# Side-chain chemistry at a nanobody interface with a DUF3253 protein

This site on a DUF3253 domain-containing protein from Acetobacteraceae poses a mixed chemical problem. Its helices set leucines and alanines among several carboxylates and an arginine, while the adjoining loops present prolines and backbone polar groups. A binder must cover the nonpolar surface without burying charges that lack a partner.

Target sequence: MTSPSNADLSAEILRLATEAGPGKSISPSDVAQALAPPNQETDEKELWRGLLNRVRKVALALQAEGRIDILRKGKPVPAEEVRGVIRLRIRETA

Starting nanobody (VHH): EVQLLESGGGEVQPGGSLRLSCAASGFTVGDVSMSWYRQAPGKQREWVSHIFPTGSTEYAESVKGRFTISRDNAKNTLYLQMSSLRAEDTAVYYCARKRLKQGRLQSVWGQGTLVTVKP

Computed backbone of the complex, before any changes:
């Protein structure tokens, strides 16, 4: 068990986005680096890189649930336009 | 303010056991991923164990089966139960978490606690 679960990824996205606040955003790499268990110093970067696709998929699920916005160039985009460099931002709850 | 304070280190014979504690303030230990690291004299700091917010755990291969990471959310404390200790486990042990500060991901460390396994 060397990887976080999808529940760990979801909770970490929400925690970091909430900590940043609705006026700011976070990156998928922030989430991956915060969760990845490190190994030797030289390998830490590669472990978190392996989480990036999963972070993006979990972020899409959270956006569909109304919990976050996924941003491109500072603007929210729908799921079908999520590609390239993105950021994540907490959405105020209903 | 986020602070971490390790305790519980000491001298122990090979095969012995110790429990390290990491008292946290400024955050709730159950809300974040946390790790134990250690640094032996003359060596680079190495990762030992990790616990996720869900309670799932990971261990470095060198300590699997001998060390157990855990937490007590009511006491806001992280633990490392060490058993079957060996000479190579001698090190200063640190707990750590990561946080975003001013938009940058940074590690927060305690001061460390020394574990010495006598030959």
């Amino acid at each position: 068990m060397t990887s976080p679960s999808n529940a760990d990824l979801s909770a970490e996205i929400l925690r970091l986005a909430t900590e940043a606040g609705p006026g700011k955003s976070i990156s998928p790499s922030d989430v991956a680096q915060a969760l990845a268990p490190p190994n030797q110093e030289t390998d830490e970067k590669e472990l978190w890189r392996g989480l990036l696709n999963r972070v993006r998929k979990v972020a899409l699920a959270l956006q569909a649930e109304g919990r976050i916005d996924i941003l491109r160039k500072g603007k929210p985009v729908p799921a079908e336009e999520v590609r390239g460099v993105i950021r994540l931002r907490i959405r105020e709850t209903a | 303010e986020v602070q971490l304070l390790e305790s519980g280190g000491g001298e122990v014979q090979p095969g012995g056991s110790l429990r390290l504690s990491c008292a946290a303030s400024g955050f709730t230990v159950g809300d974040v991923s946390m790790s134990w690291y250690r640094q032996a004299p003359g060596k680079q700091r190495e990762w030992v164990s990790h616990i996720f917010p869900t309670g799932s755990t990971e261990y470095a291969e060198s300590v699997k089966g001998r060390f157990t990471i855990s937490r007590d959310n009511a006491k806001n404390t992280l633990y490392l139960q060490m058993s079957s200790l060996r000479a190579e486990d001698t090190a200063v042990y640190y707990c750590a978490r990561k946080r975003l500060k001013q938009g940058r991901l940074q590690s927060v460390w305690g001061q460390g606690t020394l574990v010495t396994v006598k030959p």

Every structure and every effect on binding described here comes from computation, not experiment. Numbering is sequential along each chain and follows no antibody scheme. Each candidate carries edits to the binder and is compared with the parent, the best design up to that point.

## 1. F52R

Relative to the parent, F52R weakens the predicted association with the target. In CDR2, F52 rests against target P4, L35 and P37, a nonpolar patch well matched to an aromatic ring. Arginine probably pays to bring a flexible, charged chain into that patch, although the candidate has no reliable pose to confirm this.

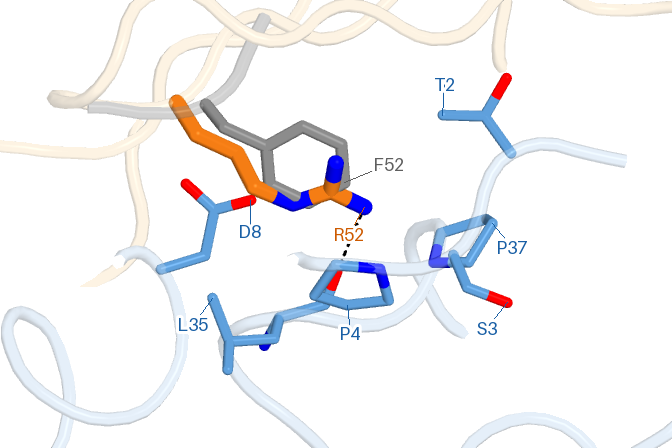
F52R is shown near target P4, D8, L35 and P37, with the old side chain in gray, the new one in orange and target residues in blue. The close-ups each come from a single predicted structure, whose polar contacts are dashed; only those that persist from model to model count as bonds in the text.

## 2. D31E

For D31E, the computed binding verdict is neutral. D31 in CDR1 hydrogen-bonds to target R15 through its backbone, whereas E31 only grazes that arginine. The negative charge is conserved, and the backbone bond appears dispensable. The parent stands.

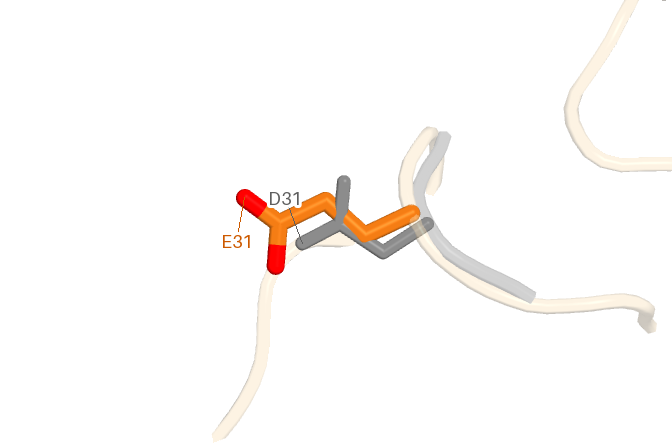
D31E is shown with no target residue near enough to draw.

## 3. R99K

The sequence containing R99K is predicted to bind as tightly as the parent. Arginine and lysine at this CDR3 position both make only glancing contact with target E19. Exchanging one long cation for another probably changes little at such a peripheral spot, and the edit is not kept.

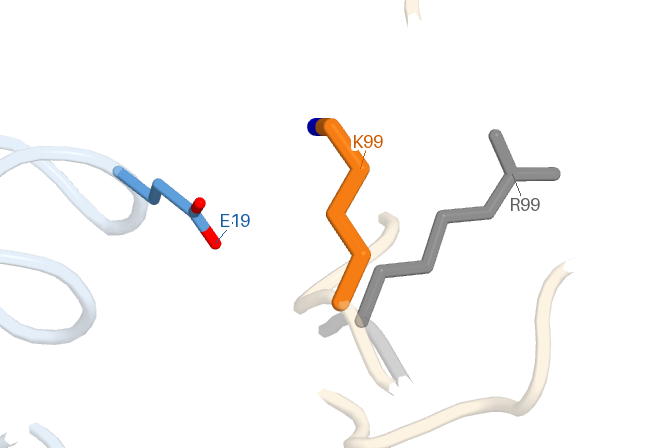
R99K is shown beside target E19.

## 4. T57I

T57I probably makes no real difference to modelled affinity. It replaces a hydroxyl with hydrocarbon in CDR2, but neither residue holds a lasting contact with the target, so the added nonpolar surface has nothing to cover. T57 stays.

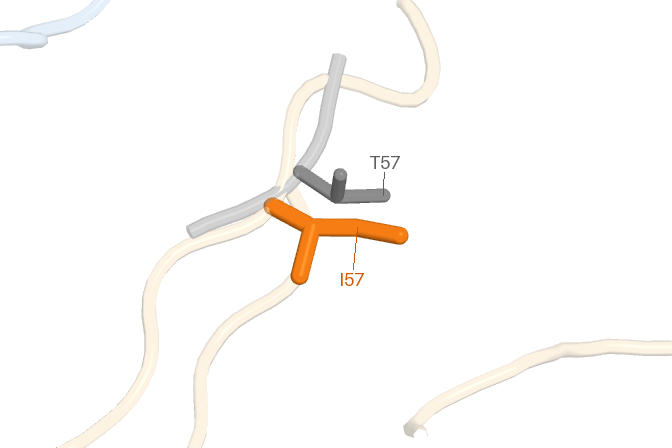
T57I is shown without target residues, as none lies close by.

## 5. H50M+F52N

H50M+F52N is expected to bind far more loosely than the parent. Binder H50 hydrogen-bonds to the backbone of target L35 and lies against target P37, next to the patch under F52. Methionine cannot supply the same bond, and asparagine replaces the phenyl ring with a small polar amide. No dependable pose emerges, and this candidate cannot apportion the loss between its edits.

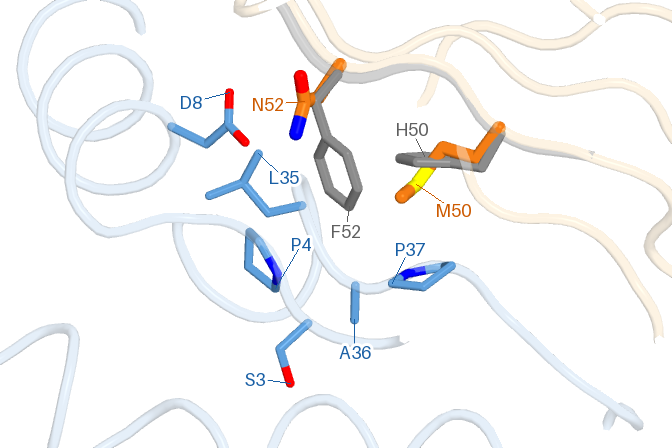
H50M+F52N is laid onto the parent's pose near target P4, D8, L35 and P37.

## 6. K98D

K98D greatly weakens the computed association. K98 in CDR3 lies against target A34 and hydrogen-bonds to the backbone of target Q33. Aspartate is much shorter, cannot donate that bond and adds negative charge facing a largely acidic site. Any of these may matter, since the candidate cannot be placed with confidence.

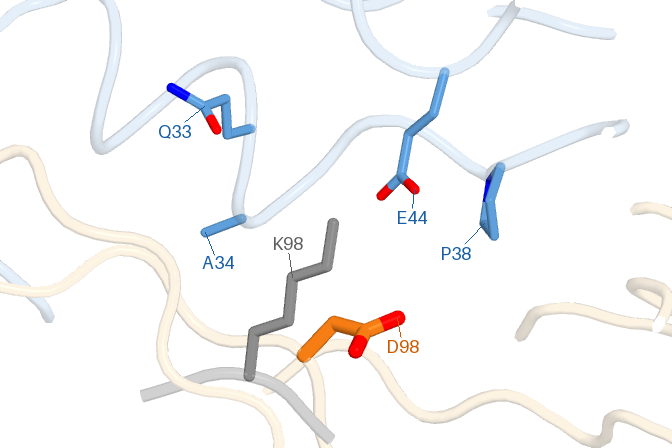
K98D is overlaid on the parent's pose with target Q33, A34, P38 and E44.

## 7. K98T

For K98T, the predicted verdict is unfavorable. Threonine is neutral, so the harm at this position is not solely a matter of introducing an acid. The pose is uncertain, but a short, branched side chain plausibly lacks lysine's reach toward target Q33 and A34, and it also gives up the positive charge.

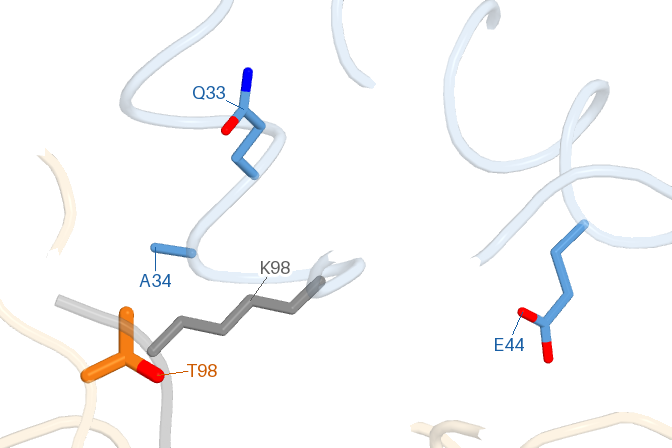
K98T is shown with target Q33, A34 and E44.

## 8. P53Y+L100D

The sequence containing P53Y+L100D is predicted to bind much more loosely. P53 in CDR2 only brushes target D8 and L35, while L100 in CDR3 nestles against target L16, I26 and D30. Aspartate would put a charge against hydrocarbon and near another carboxylate, and tyrosine may crowd the target helix. With no trustworthy pose and neither edit tested alone, both explanations remain open.

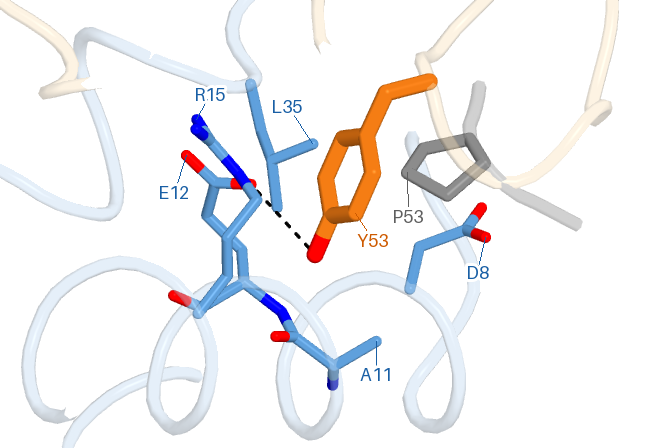
P53Y is shown with target D8, A11, E12, R15 and L35.

## 9. F52S

F52S probably brings a loss in modelled affinity. Serine is small and polar, and would leave much of the surface of target P4, L35 and P37 uncovered. That inference rests on the parent's contacts, because the candidate does not settle into a clear pose.

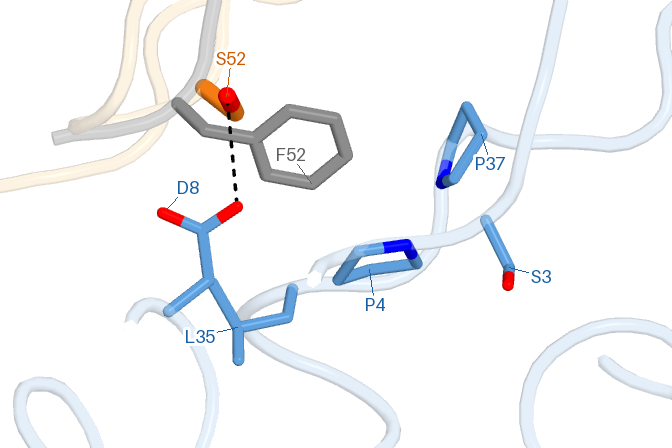
F52S is shown near target P4, D8, L35 and P37.

## 10. F52V

F52V is probably indistinguishable from the parent in predicted binding. Valine keeps the contact with target P4 and meets target D8, while giving up target L35 and P37. Binder E58 also stops packing against target T2. An aromatic ring thus appears unnecessary if a compact nonpolar group takes its place, but without a gain F52 stays.

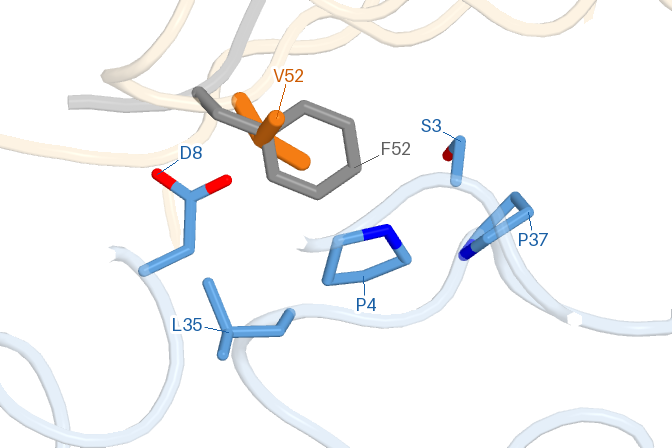
F52V is shown among target P4, D8, L35 and P37.

## 11. F52M

Relative to the parent, F52M weakens the computed association, and no convincing pose is available. Since valine is tolerated and methionine is not, hydrophobicity alone seems insufficient. The patch around target P4 may prefer a nonpolar side chain with few rotatable bonds, which loses less freedom on binding.

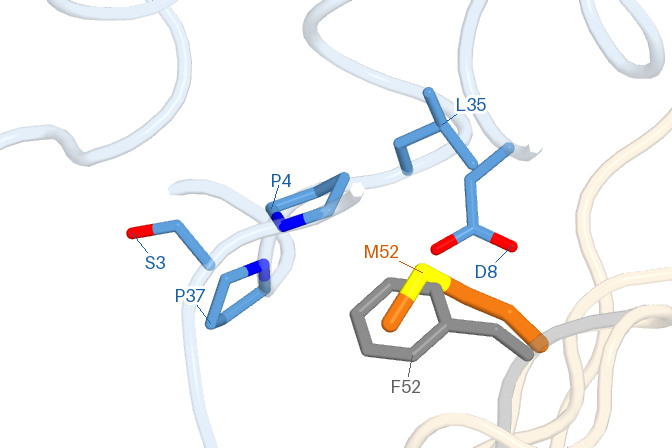
F52M is shown alongside target P4, D8, L35 and P37.

## 12. V32A+E58R

For V32A+E58R, the modelled verdict is neutral. In CDR1, the smaller alanine retains only a trace of valine's contact with target R15. In CDR2, R58 keeps the contact with target M1 and the hydrogen bond to the target T2 backbone despite the charge reversal, and moves its other packing from target T2 to P37.

Elsewhere, binder S33 gains a hydrogen bond to target E12, and the backbones of binder K98 and L100 bond to target R15 and E19, respectively. Binder H50 loses its bond to target L35, F52 leaves target P37, and the T54 backbone releases target D8. These changes may cancel, and the starting design remains the parent.

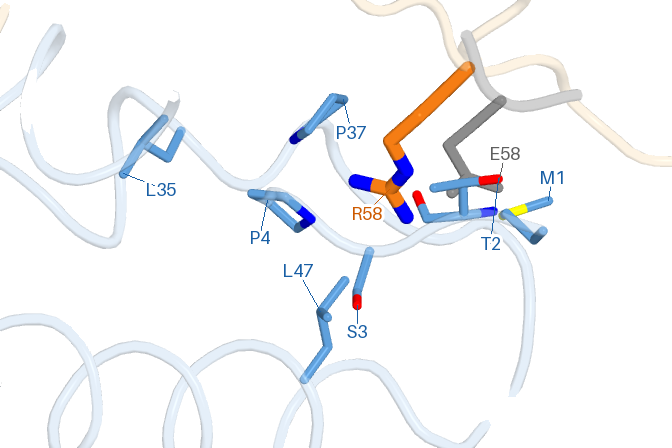
E58R is shown with target residues including M1, T2, P4 and P37.

## 13. L100I

The sequence containing L100I is predicted to bind more tightly. Isoleucine preserves leucine's contacts with target L16, I26 and D30, adds target E19 and A20, and forms a backbone hydrogen bond to that glutamate. Nearby, binder L105 trades target A34 for D30.

The two side chains are isomers, so the gain probably comes from shape: branching closer to the backbone seems to fit this surface better. L100I is carried forward.

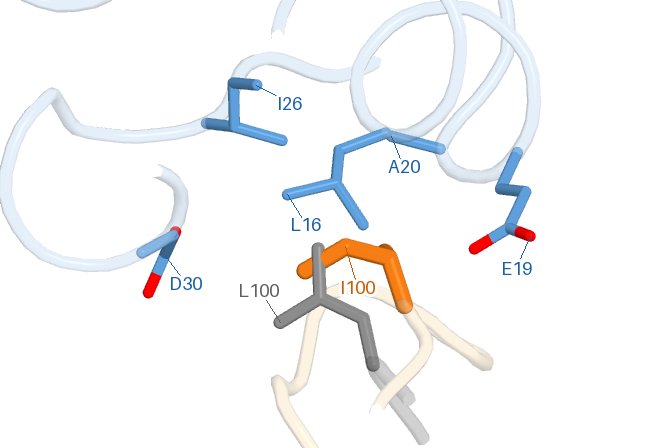
L100I is shown with target L16, E19, A20, I26 and D30.

## 14. K98L

K98L probably causes a large loss in computed affinity. Leucine could offer hydrocarbon to target A34, but has no amine for the target Q33 backbone, and the candidate lacks a reliable pose. Acidic, small polar and nonpolar replacements all fare worse, suggesting that lysine's combination of length and a charged tip is what matters.

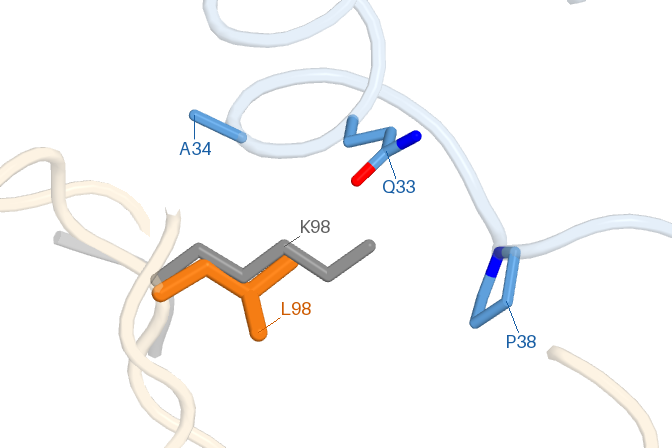
K98L is shown beside target Q33, A34 and P38.

## 15. S35T+P53I

S35T+P53I is expected to bind more tightly than the parent. P53 leans on target D8 in the parent, whereas I53 spreads across target A11, E12 and R15, where the alanine and the carbon stems of the charged residues can accommodate an aliphatic group. Position 35 in CDR1 makes no persistent target contact as either serine or threonine.

The pose shifts. Binder S33 exchanges packing against target L35 for a hydrogen bond to target E12, F52 reaches target D8, and T54 meets target A7. Binder H50 loses its hold on target L35 and P37. The contacts point toward I53, but an indirect effect of T35 cannot be excluded, so the gain belongs to the pair. Both edits enter the parent.

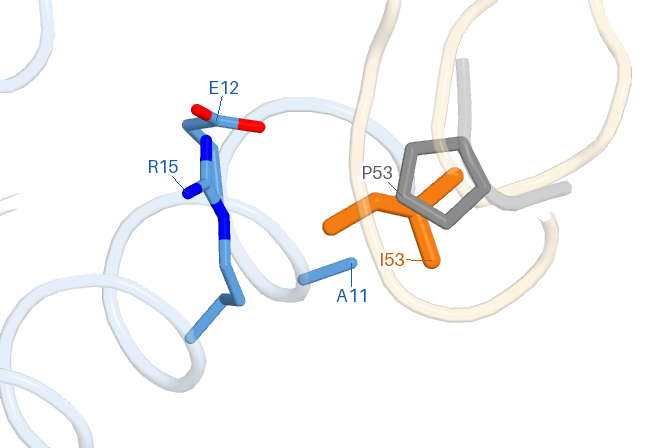
P53I is shown with target A11, E12 and R15, the old binder laid onto the new pose.

## 16. E58S

Relative to the parent, E58S strengthens the predicted association. In the shifted pose, E58 simply rests against target T2. Serine keeps that contact and adds a hydrogen bond to the same residue's backbone. A short hydroxyl probably suits the spacing and costs less to desolvate than a carboxylate. The edit is retained.

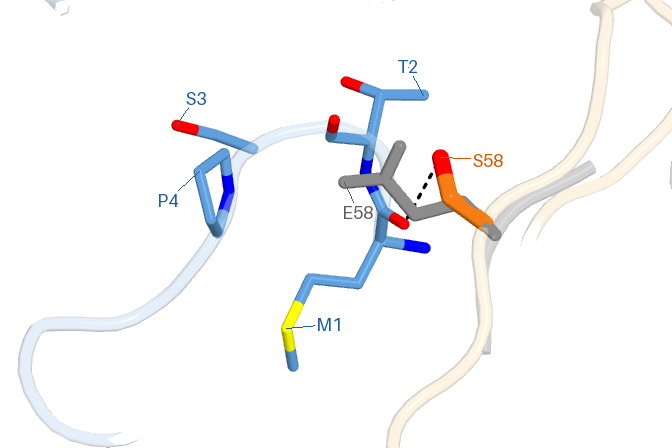
E58S is shown with target M1, T2, S3 and P4.

## 17. R99H

For R99H, the computed verdict is unfavorable. Both residues only skim target R15 and E19, so their own contacts do not explain the result. Neighboring binder K98 regains a hydrogen bond to the target Q33 backbone but loses its packing against target Q33 and A34. That rearrangement, or the loss of a positive charge that R99K preserves, may be responsible.

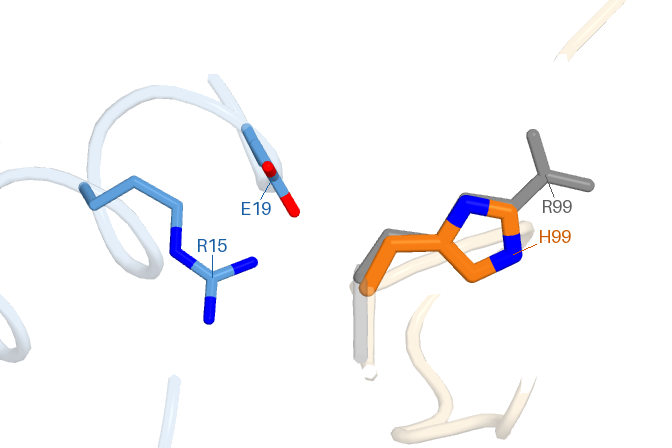
R99H is shown near target R15 and E19.

## 18. V32E

The sequence containing V32E is predicted to bind more loosely. Glutamate maintains valine's packing against target R15 and forms a salt bridge with it, but also approaches the like charge of target E19. Binder W47 loses target P38, and binder K98 no longer packs against target Q33. Repulsion and lost packing plausibly outweigh the new ion pair.

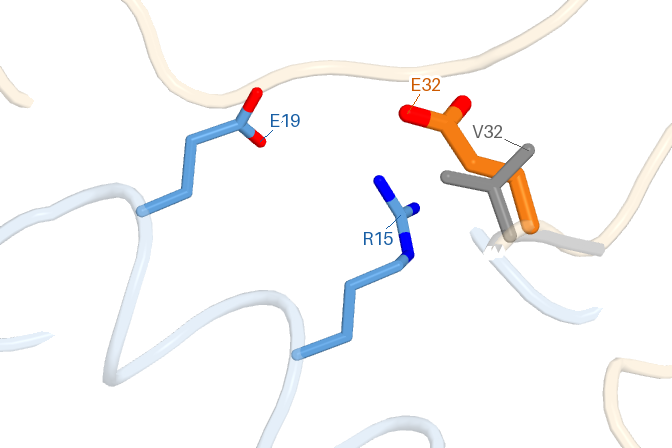
V32E is shown with target R15 and E19.

## 19. F52N

F52N probably brings a large loss in modelled affinity. In this parent, F52 covers target P4, D8 and L35, and the asparagine candidate cannot be placed reliably. A polar amide is presumably a poor substitute on that mostly nonpolar surface. Here the edit is damaging without H50M, although the parent differs from that of candidate 5.

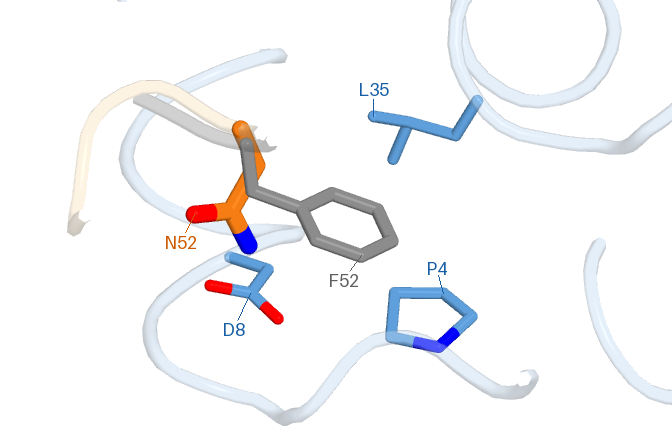
F52N is laid onto the parent's pose beside target P4, D8 and L35.

## The final design and what the target favors

The best design carries S35T+P53I+E58S+L100I. It is predicted to bind far better than the start, with moderate confidence in its modelled interface.

Final sequence: EVQLLESGGGEVQPGGSLRLSCAASGFTVGDVSMTWYRQAPGKQREWVSHIFITGSTSYAESVKGRFTISRDNAKNTLYLQMSSLRAEDTAVYYCARKRIKQGRLQSVWGQGTLVTVKP

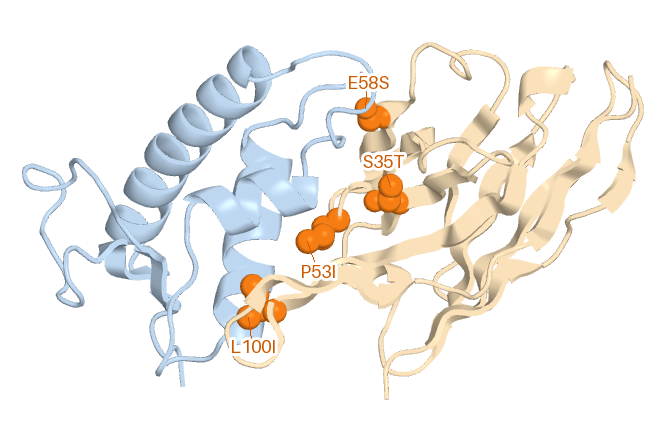
The whole final complex is shown with the target in pale blue, the binder in pale orange and side chains that differ from the start as orange spheres.

The predictions favor well-fitted nonpolar side chains in CDR2 and CDR3. Binder I100 covers target L16, A20 and I26, while I53, tested only together with T35, lies along target A11, E12 and R15. Position 52 favors phenylalanine over target P4, D8 and L35, with valine tolerated in the starting design.

Among polar residues, the predictions favor serine at binder position 58 for the target T2 backbone, lysine at 98 beside target Q33 and A34, and a cation at 99. Unedited binder residues complete the modelled interface. S33 and T54 hydrogen-bond to target E12 and D8, R97 pairs with target E19, L105 meets target D30 and Q33, and framework Y37 and W47 cover the target loop at P37 and P38.

The predictions disfavor polar or flexible side chains at binder position 52, replacement of K98 and, less certainly, an acid at 100. They also caution against glutamate at 32, where a charge that pairs with target R15 must sit close to target E19 as well.